A binder at this site must satisfy two kinds of chemistry at once. The mostly helical surface mixes glutamates, glutamines and histidines, which need polar partners when shielded from water, with aliphatic side chains that suit nonpolar packing. The target is a TilS substrate-binding domain-containing protein from Pseudomonadota, and the binder is a nanobody, numbered sequentially along its chain. All structures and binding outcomes here are computational predictions, not measurements.

Target sequence: LNWHRPWLAMPGAALREWLQLEGQSWVEDPSNTDERFTRNRIRARVLPALAQALPAFRETFARSAAHAAQAQEVLIEVATQDLLQVGVPPRIQALQLLSRARQALVLRHWLRQHHATTPSTAQLTELLDQVAACTTRGHRLDLKAGQGHVVREGLQLGWHAD

Starting nanobody: QVQLQESGGGLVQAGGSLRVSCAASGRTSSIKIVAWFRQAPGKEREFLAAMDNLGLTGYGDSVRGRFTISRDYAKNSVDLQLDGLRPEDTAVYYCAAARRYGNFLKAESYDYWGQGTQVTVSS

Each mutant is built from, and compared with, the best design so far, called the baseline. Replacements are always in the binder.

The first mutant combines A to V at position 50 with F to I at position 104. In CDR2, A50 only grazes target L84, while F104 in CDR3 packs against target T80, L83, L84 and V88. Computed binding goes down sharply, and no reliable complex is predicted. Branched isoleucine may cover this patch less well than a flat ring, although valine could share the blame.

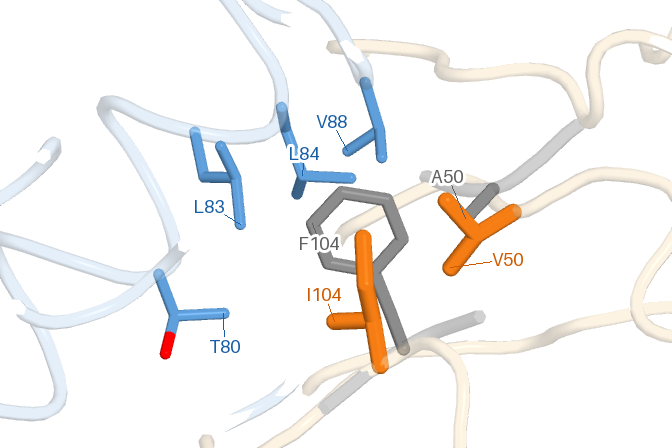
F to I at position 104 and A to V at position 50 near target T80, L83, L84 and V88, with old side chains gray, new ones orange and target residues blue. In every panel, a dashed line is a polar contact in that particular model; the text counts only contacts that most of the models share.

The next mutant changes the same ring alone, with F to N at position 104. Again computed binding goes far down. The binder has no dependable placement, probably because a small polar amide is a poor substitute against leucine and valine.

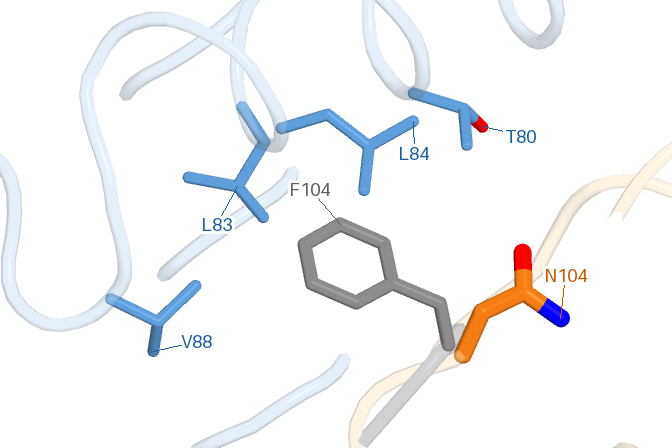
F to N at position 104, laid onto the baseline pose beside target T80, L83, L84 and V88.

In CDR2, G to R at position 58 replaces a glycine that just brushes target L84. The result is a large step down in computed binding. No trustworthy pose emerges, but a charged group plausibly suits these largely nonpolar surroundings badly.

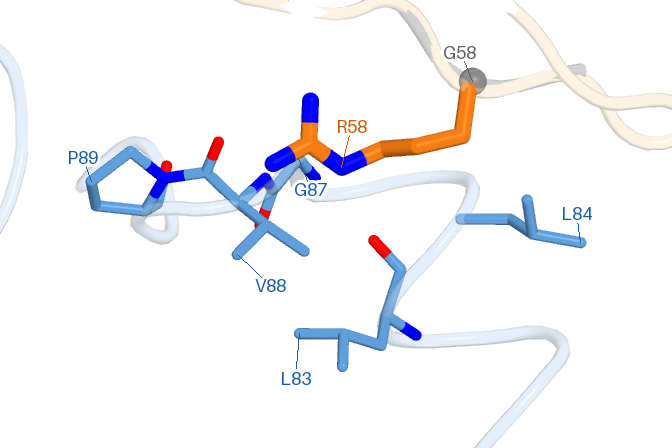
G to R at position 58, overlaid on the baseline pose near target L84, G87 and V88.

G to A at position 58 adds only a methyl group at that light contact with target L84. Computed binding goes down, though less than with arginine. The pose is uncertain, so contacts offer no explanation; alanine may sacrifice glycine's flexibility while adding little packing.

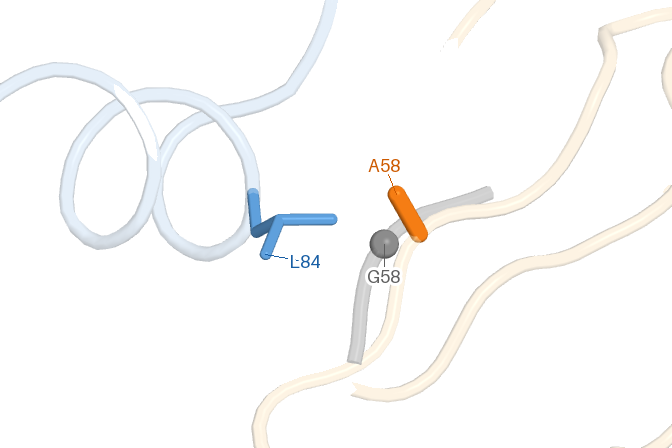
G to A at position 58 beside target L84.

Another mutant pairs G to F at position 58, the glycine near target L84, with N to S at position 103. N103 packs on target Q113 and hydrogen bonds to its backbone. Computed binding holds about level, and the starting design remains the baseline. F58 reaches target G87 and V88, and binder L56 gains packing on L84. S103 still touches Q113, but the hydrogen bond now comes from binder K106. Binder D52 and D61 lose hydrogen bonds to target Q81 and Q156, while binder R64 is no longer near the like charge of target R91. Gains and losses may cancel.

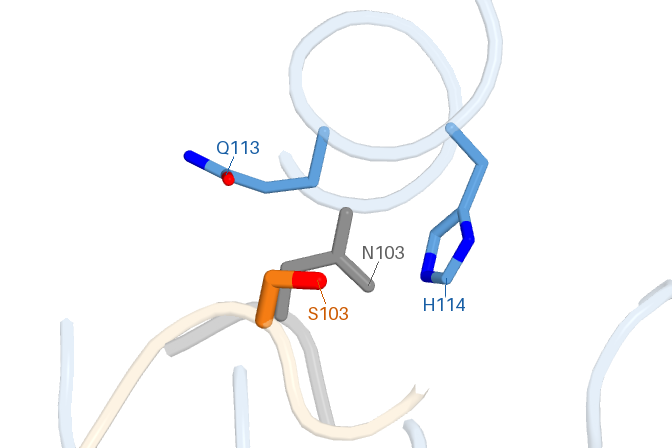
N to S at position 103 beside target Q113 and H114.

Within CDR3, G to L at position 102 accompanies L to K at position 105. The G102 backbone hydrogen bonds to target T80, and L105 packs on target V88 and H114. Computed binding goes down, leaving no well-defined complex. Placing a charge against valine is a plausible cost, but the two replacements cannot be separated.

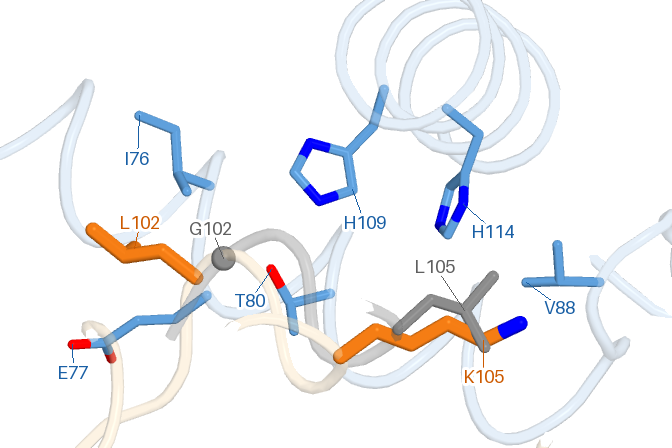
G to L at position 102 and L to K at position 105, with target T80, V88, H109 and H114.

D to S at position 52 is tested with G to V at position 102. The original residues hydrogen bond to target Q81 and T80, respectively. For this pair, too, computed binding goes down. The binder's position is unresolved; serine may fall short of Q81, or branched valine may constrain CDR3.

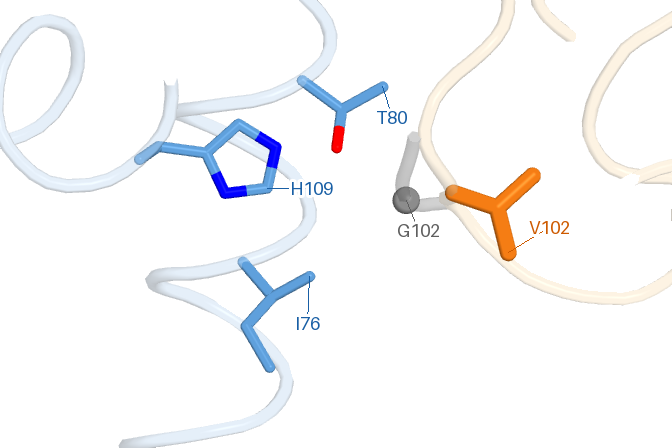
G to V at position 102 near target I76, T80 and H109.

The following mutant carries L to Y at position 56 and Y to K at position 101. L56 rests on target Q81, while Y101 packs along target E77, T80 and Q81 and hydrogen bonds to Q81. Computed binding goes down steeply, with no credible pose. Flexible lysine may fail to replace the ring's broad surface, or tyrosine may crowd position 56.

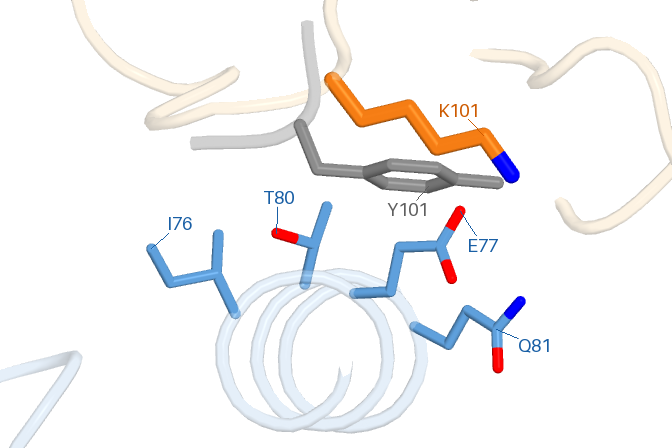
Y to K at position 101 beside target I76, E77, T80 and Q81.

I to L at position 33, a CDR1 residue lightly touching target T80, comes with F to L at position 104, the ring on target T80, L83, L84 and V88. Although both replacements are conservative, computed binding goes down by a wide margin. No reliable interface is predicted. Together with the earlier mutants, this suggests that position 104 needs phenylalanine's shape as well as hydrophobicity, though L33 may contribute.

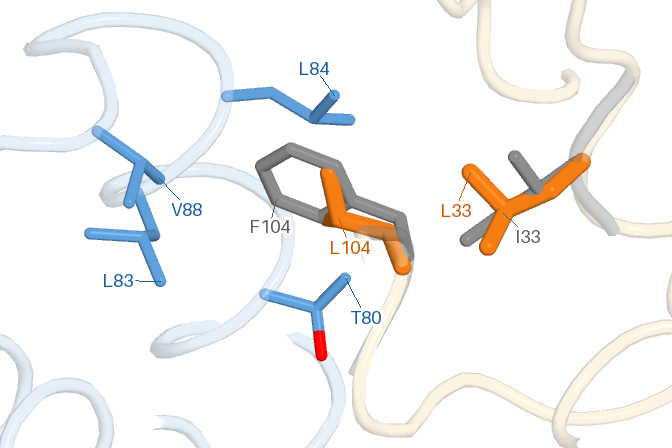
F to L at position 104 and I to L at position 33, superimposed on the baseline pose near target T80, L83, L84 and V88.

D to G at position 52 removes the side chain that hydrogen bonds to target Q81. With it comes S to N at position 109, which has no steady target contact. Computed binding goes up markedly, and this mutant becomes the baseline. G52 only skims Q81 and L84, and N109 makes no lasting contact. However, binder N53 now hydrogen bonds to target E77 and Q81, and binder L54 packs on E77. Hydrogen bonds from binder D61, G102 and N103 to target Q156, T80 and Q113, respectively, disappear. Removing the aspartate may let CDR2 settle against the helix, but neither replacement is tested alone.

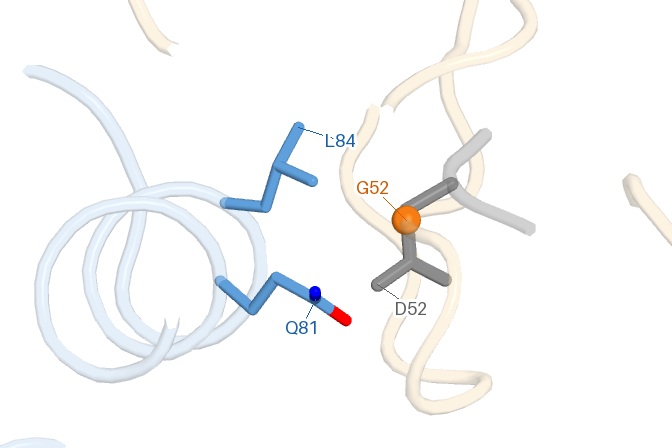
D to G at position 52 beside target Q81 and L84.

On this baseline, L to A at position 56 is combined with G to L at position 102. L56 packs on target Q81, and G102 now only grazes target T80 and Q113. Computed binding goes up, so both replacements are carried forward. A56 packs on Q81 and L84 and hydrogen bonds to Q81 through its backbone, while L102 makes only faint contact with Q113. Binder L54 loses a backbone hydrogen bond to Q81, and binder F104 loses packing on T80. The smaller residue at 56 may allow a closer approach, although credit belongs to the pair. Leucine at 102, earlier part of a losing mutant, is tolerated here.

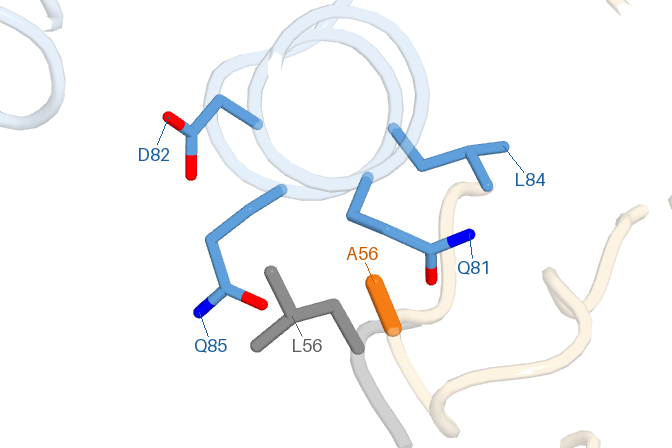
L to A at position 56 near target Q81, L84 and Q85.

N to Y at position 53 and N to L at position 103 exchange two amides. N53 hydrogen bonds to target E77 and Q81, while N103 now packs on and hydrogen bonds to target H114. Computed binding goes down heavily, and the pose becomes uncertain. Leucine's side chain cannot hydrogen bond, and tyrosine is probably too long to reproduce asparagine's geometry; either could be responsible.

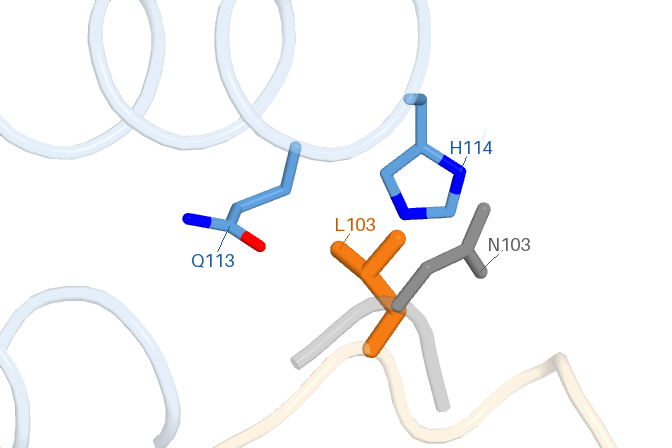
N to L at position 103 beside target Q113 and H114.

A to S at position 56 adds a hydroxyl where alanine packs on target Q81 and L84 and makes a backbone hydrogen bond to Q81. Computed binding is essentially unchanged, and alanine stays. Serine preserves those contacts and adds a hydrogen bond to the Q81 backbone, which may merely repay the cost of removing water from the hydroxyl.

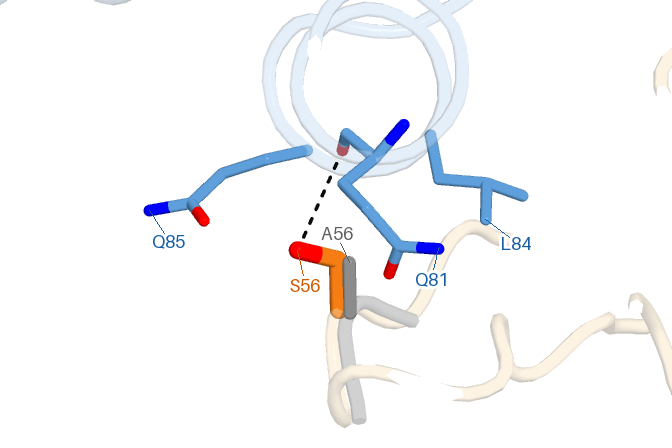
A to S at position 56 with target Q81, L84 and Q85.

L to K at position 54 is paired with F to Y at position 104. L54 lies against target E77 and Q81, and F104 against target L83, L84 and V88. Computed binding goes a long way down. Yet both new residues retain that packing, and Y104 adds a hydrogen bond to the L83 backbone, so the contacts do not explain the loss. Partial burial of polar groups may be costly, particularly as K54 forms no salt bridge with E77.

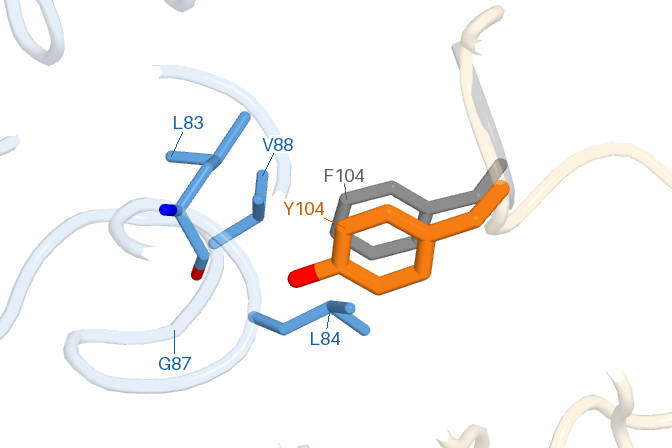
F to Y at position 104 beside target L83, L84, G87 and V88.

A further mutant joins L to Y at position 54, the leucine on target E77 and Q81, with Y to D at position 101. Y101 now packs on target I76, E77 and T80 and hydrogen bonds to E77. Here computed binding goes down. Both positions keep their packing partners, with Y54 hydrogen bonding to E77 and D101 to T80. Binder K32 gains salt bridges to target E73 and E77, and binder I33 packs on T80. However, D101 puts a negative charge beside E77, and that repulsion may outweigh the gains.

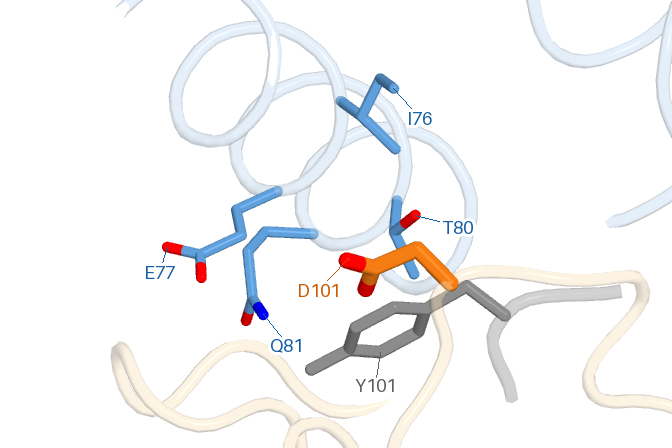
Y to D at position 101 near target I76, E77, T80 and Q81.

G to F at position 58 is next made alone, where glycine still only brushes target L84. Computed binding goes up, and the replacement enters the baseline. F58 packs on target L84, G87 and V88, binder L54 regains its backbone hydrogen bond to Q81, and binder R64 is clear of target R91. The ring probably supplies nonpolar coverage that alanine and arginine cannot. Its earlier neutral outcome could reflect the accompanying serine at 103 or the different baseline.

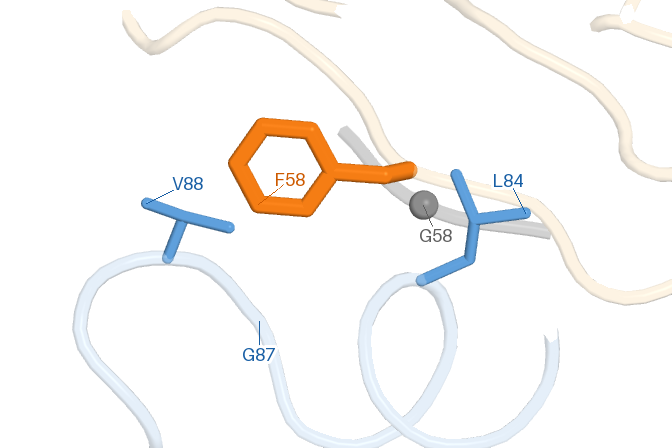
G to F at position 58 against target L84, G87 and V88.

This mutant is the best design overall, with a confidently predicted interface and computed binding far above the start. It carries G52, A56, F58, L102 and N109.

Final nanobody: QVQLQESGGGLVQAGGSLRVSCAASGRTSSIKIVAWFRQAPGKEREFLAAMGNLGATFYGDSVRGRFTISRDYAKNSVDLQLDGLRPEDTAVYYCAAARRYLNFLKAENYDYWGQGTQVTVSS

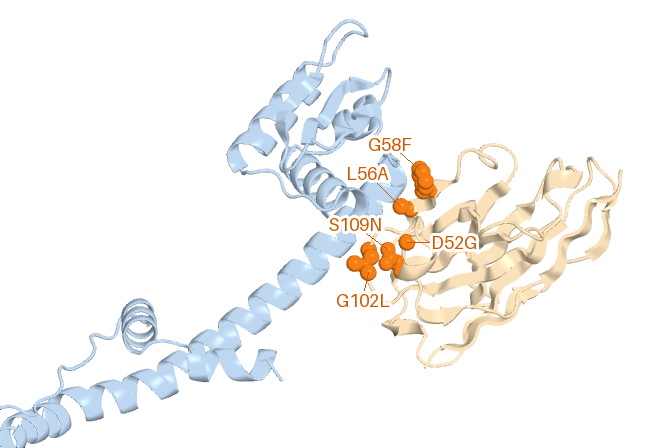
The final complex, with the target pale blue, the binder pale orange and side chains that differ from the start as orange spheres.

For the target's nonpolar patch at L83, L84, G87 and V88, the predictions favor phenylalanine at binder positions 58 and 104, with L105 bridging target V88 and H114. Along the polar helix face, they favor glycine at 52 and alanine or serine at 56, which appear to leave room for N53 and the CDR2 backbone to hydrogen bond to target Q81. Binder N53, L54 and Y101 engage target E77, with Y101 also covering I76 and T80. At the edges, binder K32 pairs with target E73, I33 packs on T80, and N103 supplies an amide for H114.

The predictions disfavor replacing F104, placing arginine or alanine at 58, and bringing an acidic side chain close to target E77, although several of these lessons rest on paired replacements. They favor close, shape-matched packing, and an extra hydrogen bond does not by itself ensure that computed binding goes up.